Client: What surface of the target does this nanobody cover?

Consultant: A mostly helical face of an integration host factor-like helix-two turn-helix domain-containing protein from Actinomycetota, where aliphatic side chains lie among polar and charged ones. All structures and binding changes here are computed, and none is confirmed by experiment.

Client: Here is the target: MATSPAGINTREVAISAVLELRVAMNKVLEQIASGDRSLSTVMQTSDELPLTQLYVVKALESFSHIGKIRARQVLDELKISHKQKVGALTQKQRQLIIEALK

And the starting nanobody: QVQLQESGGGLVQAGGSLRLSCTTSGFTSGLLLVSWFRQAPGEEREFVGAIVGFVPATYYADSVKGRFTISRDNAKNTFYLQMNSLKTEDTAVYYCAAAVLNDDSDDTDDYNEYWGQGTQVTVSS

Numbering is sequential along each chain, with no antibody scheme, and swaps are always in the binder. How does trial 1, G30M/V52Y, fare?

Consultant: It is predicted to bind more weakly than the start, which remains the incumbent, or best design so far. Binder G30 in CDR1 grazes target L49, while V52 in CDR2 rests on target A17. The variant has no reliable pose. Tyrosine may crowd the helix, but both swaps add bulk and either could be responsible.

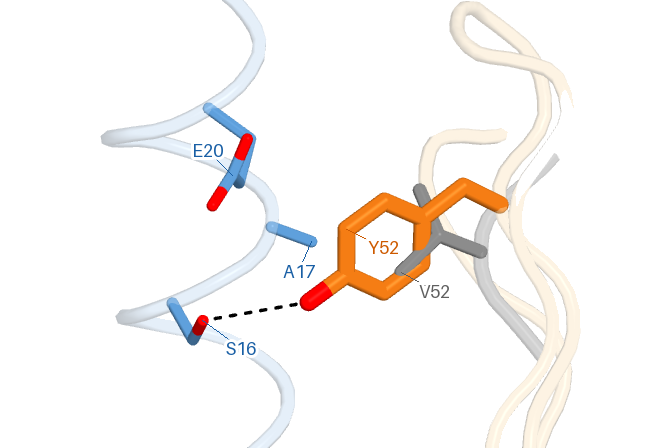
V52Y beside target S16, A17 and E20, with the old side chain gray, the new one orange and target residues blue. These views use one predicted model apiece and draw its polar contacts as dashes; the description keeps to bonds found in a majority of the models.

Client: What about L101S in trial 2?

Consultant: Predicted binding is reduced. This CDR3 leucine lies against target L49 and Q53. The serine variant cannot be placed with confidence, but a small polar group probably leaves that patch poorly covered.

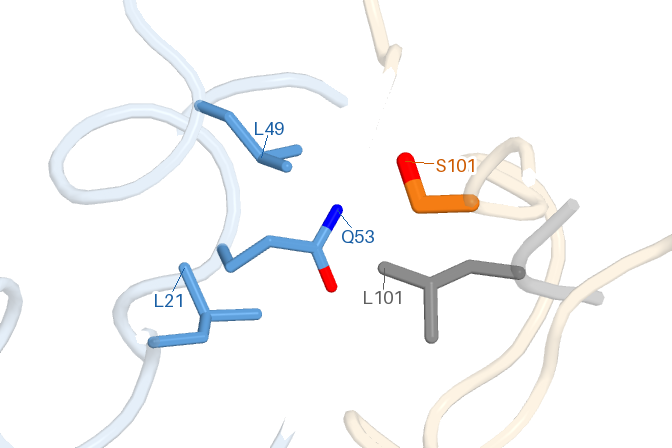
L101S with target L21, L49 and Q53.

Client: Trial 3 is F54S/Y59K.

Consultant: The pair underperforms in silico. In the incumbent's CDR2, F54 spans target E20, L21 and L49, and binder Y59 meets target V13. Losing two rings plausibly costs nonpolar contact, though the new arrangement is uncertain and the effects cannot be separated.

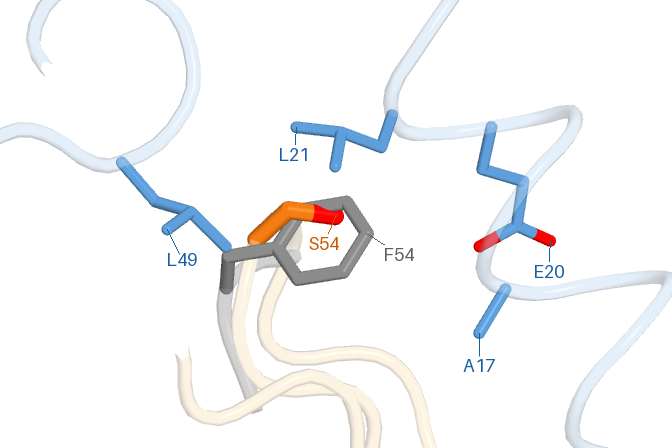
F54S with target A17, E20, L21 and L49.

Client: And T108L, trial 4?

Consultant: It is predicted to bind more tightly and becomes the incumbent. The CDR3 threonine touches target L21 and hydrogen-bonds to target R22. Leucine gives up that bond but nestles against target V18, L21 and R22, while binder L32 picks up target A17. The wider nonpolar contact seems to outweigh the lost bond; even arginine offers a hydrocarbon stem to lean on.

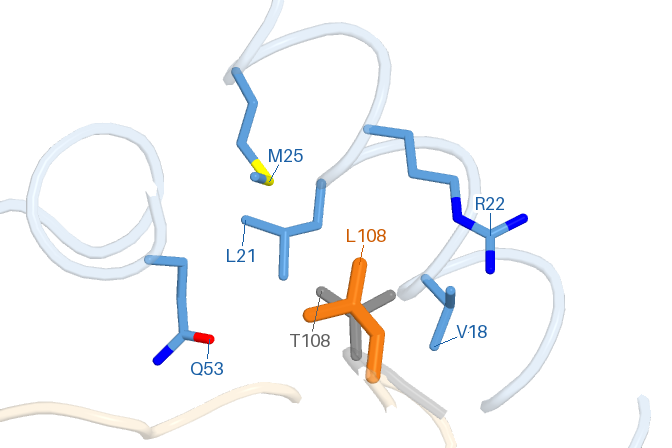
T108L among target V18, L21, R22, M25 and Q53.

Client: What does L32M/Y59N do in trial 5?

Consultant: It is predicted to weaken binding greatly. In the incumbent, CDR1 residue L32 sits against target A17 and V18, and binder Y59 against target V13 and S16. No dependable pose emerges for the variant. Flexible methionine and short, polar asparagine may fit this helix less well, separately or together.

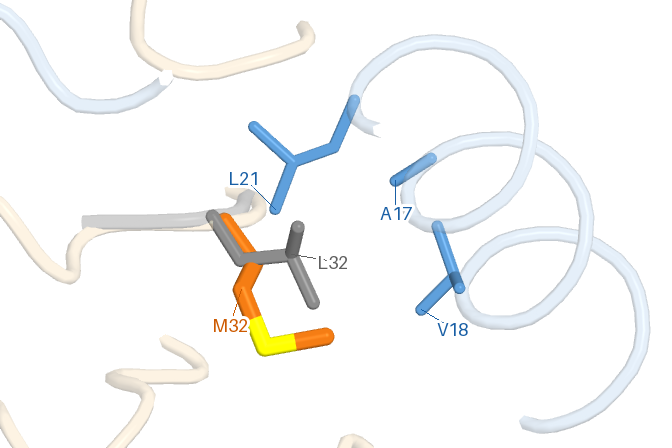
L32M laid onto the earlier design's pose, with target A17, V18 and L21.

Client: Trial 6 brings L108V.

Consultant: Predicted binding is essentially unchanged, so leucine stays. Valine keeps target V18 but no longer reaches target L21 or R22. Since valine is about the size of the original threonine, nonpolar character may matter more here than reach.

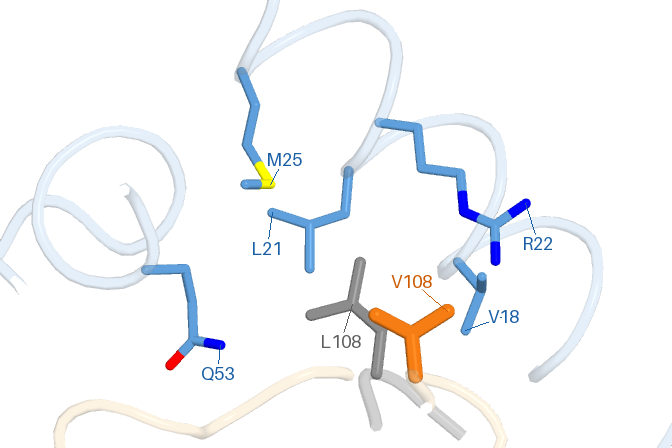
L108V among target V18, L21, R22, M25 and Q53.

Client: How about G30H in trial 7?

Consultant: The swap is predicted to be tolerated, without a gain, and is not kept. Glycine only skims target L49. Histidine brushes target L49 and Q53 in a shifted pose, apparently too lightly to matter.

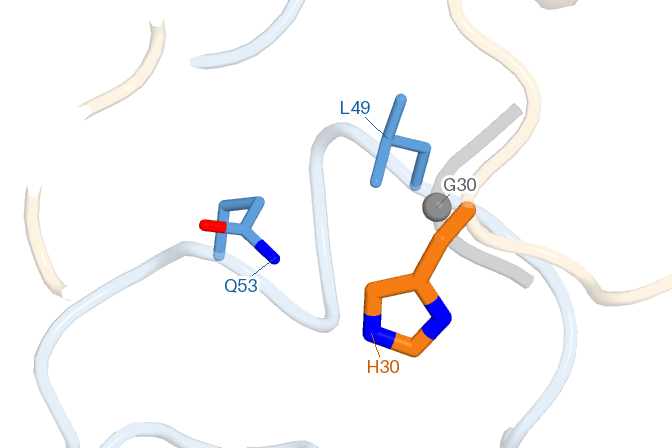
G30H near target L49 and Q53.

Client: And V55T in trial 8?

Consultant: It ties with the incumbent in silico, so valine remains. This CDR2 position goes from a glancing contact with target E20 to a hydrogen bond with it. Such a bond may bring little because both partners must give up bonds to water to form it.

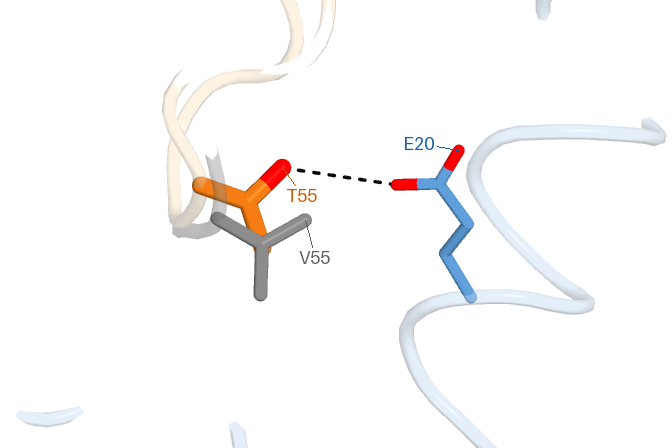
V55T beside target E20.

Client: Trial 9 is L101D.

Consultant: That is predicted to be severely damaging. Leucine covers target L49 and Q53, whereas the aspartate variant has no trustworthy placement. A likely cause is the cost of burying a charge beside the target's leucine, on top of the lost nonpolar contact.

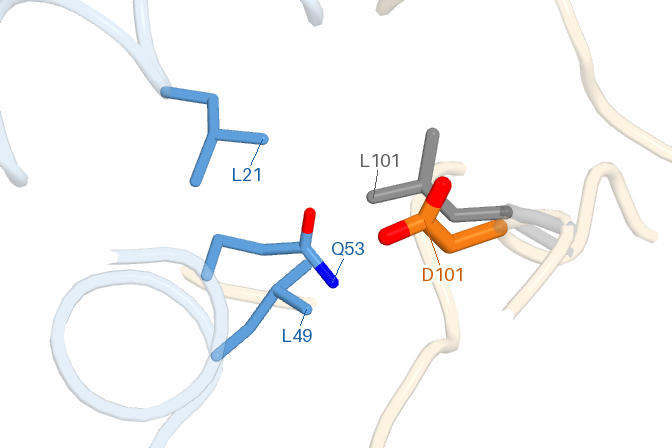
L101D laid onto the earlier design's pose, with target L21, L49 and Q53.

Client: What comes of D106N in trial 10?

Consultant: Predicted binding stays about level, and the incumbent stands. The CDR3 aspartate lies just within reach of target loop residues Y55 and K85. Neutral asparagine settles against that tyrosine, but the closer contact brings no evident benefit.

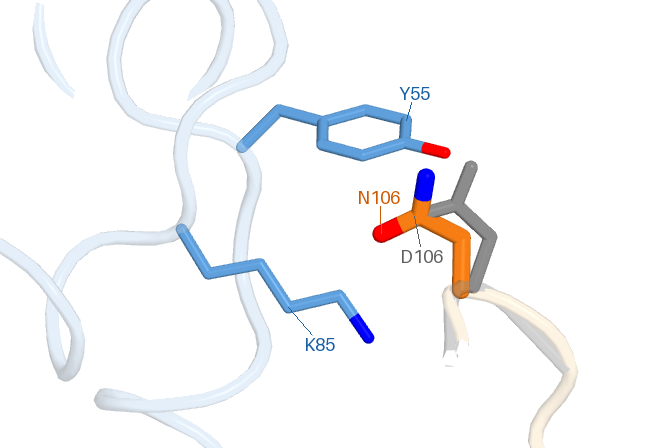
D106N near target Y55 and K85.

Client: And trial 11, F54M?

Consultant: It is predicted to bind more weakly. The incumbent's phenylalanine occupies a patch formed by target E20, L21, A24, L49 and P50. The methionine variant's pose is unresolved, but the result suggests that being nonpolar is not enough, and that a broad, rigid ring fits better than a flexible chain.

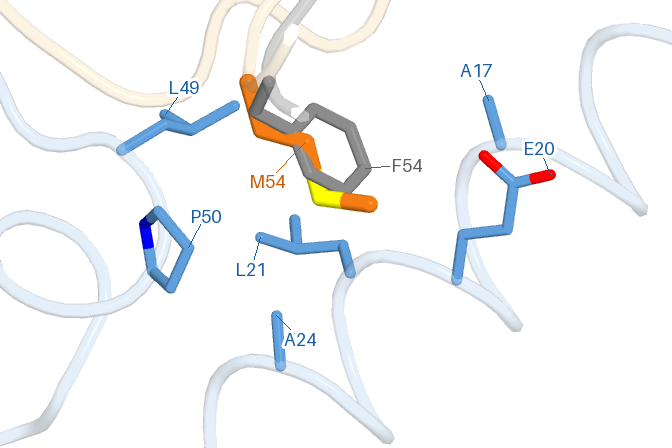
F54M with target E20, L21, A24, L49 and P50.

Client: Trial 12 combines F54T/L108D.

Consultant: Predicted binding is sharply reduced, and no credible pose remains. Threonine is probably too small for the ring's patch around target L21 and L49. Aspartate brings a charge to where leucine meets target V18 and L21, and nearby target R22 apparently offers no rescue. Each swap's share is unknown.

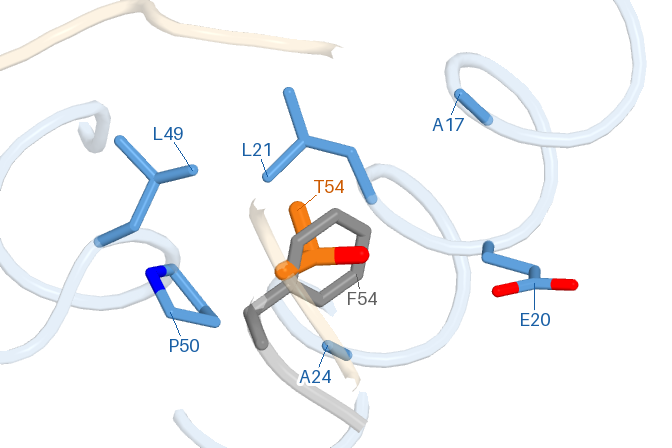
F54T with target E20, L21, A24, L49 and P50.

Client: What about T28V/V52L in trial 13?

Consultant: The pair outperforms the incumbent in silico, and both swaps carry forward. Binder position 28 in CDR1 has no lasting target contact before or after. At binder position 52, leucine keeps target A17 and extends to target E20. The pose also shifts, with binder F27 gaining target D47 and binder L33 losing target V13. Leucine's reach is a plausible explanation, but an indirect effect of T28V cannot be excluded.

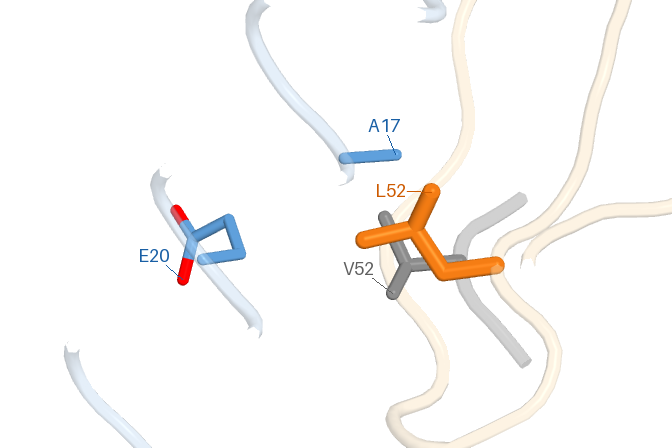
V52L beside target A17 and E20.

Client: Trial 14 is F54I/Y59H.

Consultant: This variant is predicted to bind far more weakly. Isoleucine retains target L21, L49 and P50 but loses target E20. Histidine retains target V13 but loses target S16, and binder L33 regains target V13. These modest changes hardly explain so large a drop. It fits a preference for phenylalanine at binder position 54, though neither swap is isolated.

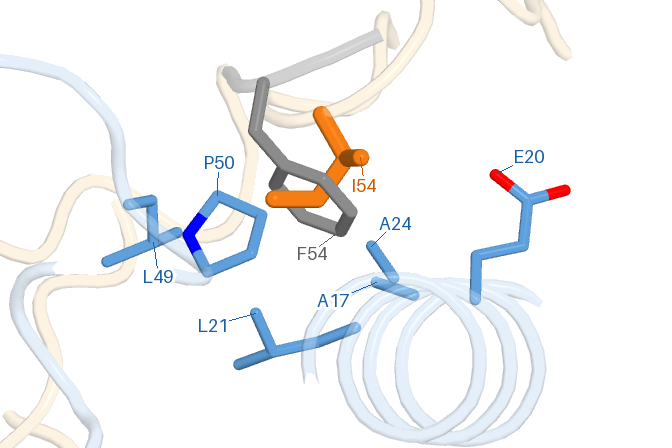
F54I with target E20, L21, A24, L49 and P50.

Client: And Y59S alone, in trial 15?

Consultant: It is predicted to be tolerated, with no advantage, so tyrosine stays. The ring lies along target V13 and S16, while serine scarcely reaches that valine. The ring therefore looks dispensable. That casts suspicion on the partner swaps in the earlier pairs, although lysine, asparagine and histidine need not behave like serine.

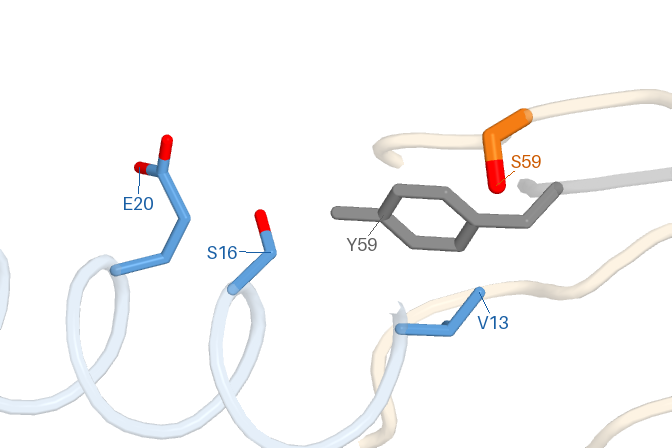
Y59S near target V13, S16 and E20.

Client: How does L101T do in trial 16?

Consultant: It is predicted to weaken binding. Like leucine, threonine contacts target L49 and Q53, and it even adds a hydrogen bond to the glutamine. Taken with serine and aspartate, this suggests that the site favors a larger nonpolar side chain, whose loss a hydrogen bond does not repay.

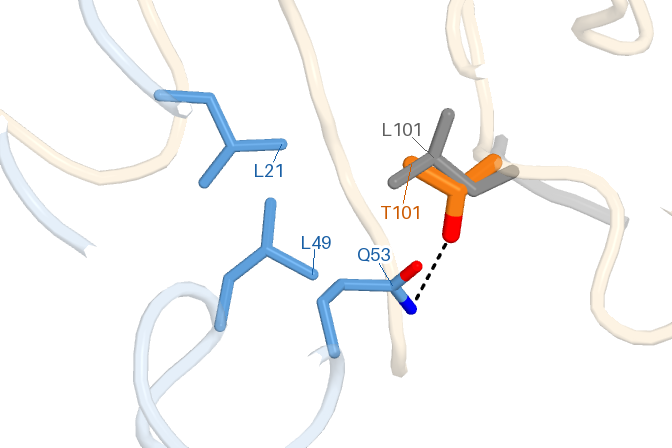
L101T with target L21, L49 and Q53.

Client: Trial 17 is A57I.

Consultant: Predicted binding is improved, making this the incumbent. The CDR2 alanine makes no consistent contact, whereas isoleucine reaches target E20. It probably covers the hydrocarbon part of the glutamate, which binder L52 and F54 also touch.

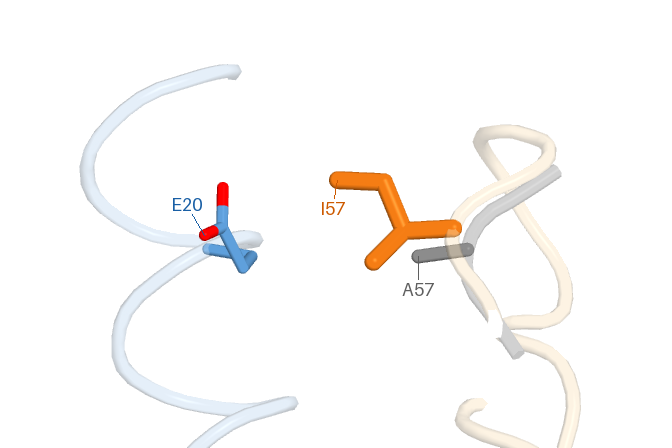
A57I beside target E20.

Client: And D103P in trial 18?

Consultant: Predicted binding is about the same, and the swap is not kept. Neither aspartate nor proline engages the target steadily from this CDR3 position, which may be why removing the charge and restricting the backbone matter little.

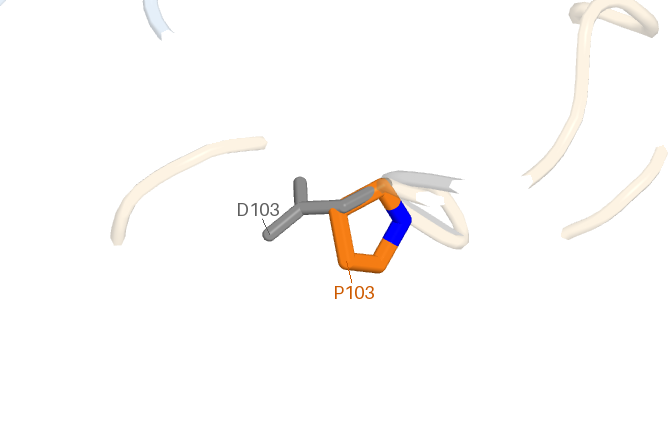
D103P, with no target residue close enough to be drawn.

Client: Which design is best overall?

Consultant: The one from trial 17, carrying T28V/V52L/A57I/T108L. It is predicted to bind far more tightly than the start, with moderate confidence in the modelled interface.

Its sequence is: QVQLQESGGGLVQAGGSLRLSCTTSGFVSGLLLVSWFRQAPGEEREFVGAILGFVPITYYADSVKGRFTISRDNAKNTFYLQMNSLKTEDTAVYYCAAAVLNDDSDDLDDYNEYWGQGTQVTVSS

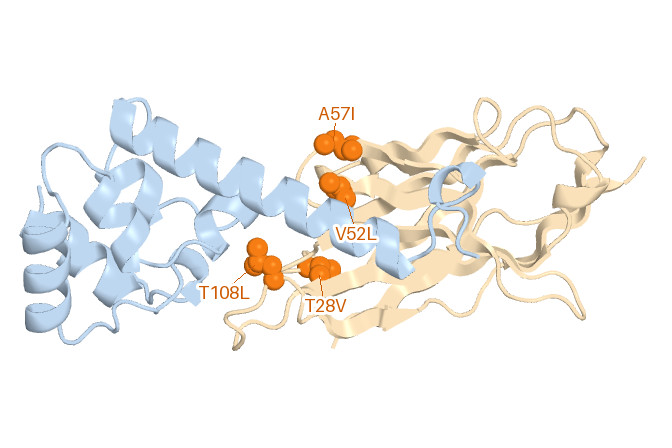
The whole final complex, with the target pale blue, the binder pale orange and side chains that differ from the start as orange spheres.

Client: So what does this target want from a binder?

Consultant: The predictions favor nonpolar cover along its helices, shaped to each site. They prefer phenylalanine at binder position 54, over target L21, L49 and P50, and leucine at binder position 101, against target L49 and Q53. Binder position 108 suits leucine or valine beside target V18. Around target E20 they favor binder I57 and probably L52, whose benefit is seen only together with V28.

Binder L32, L33, Y111 and framework residues F37 and F47 cover the target stretch from I8 to A17, though none is varied alone. Binder positions 30, 55, 59, 103 and 106 each accept a swap with little predicted effect.

The predictions argue against small polar or charged residues at binder position 101 and against replacing the ring at 54. Less certainly, they disfavor tyrosine at 52 and aspartate at 108. On this surface, they reward well-fitted nonpolar contact more than an added hydrogen bond.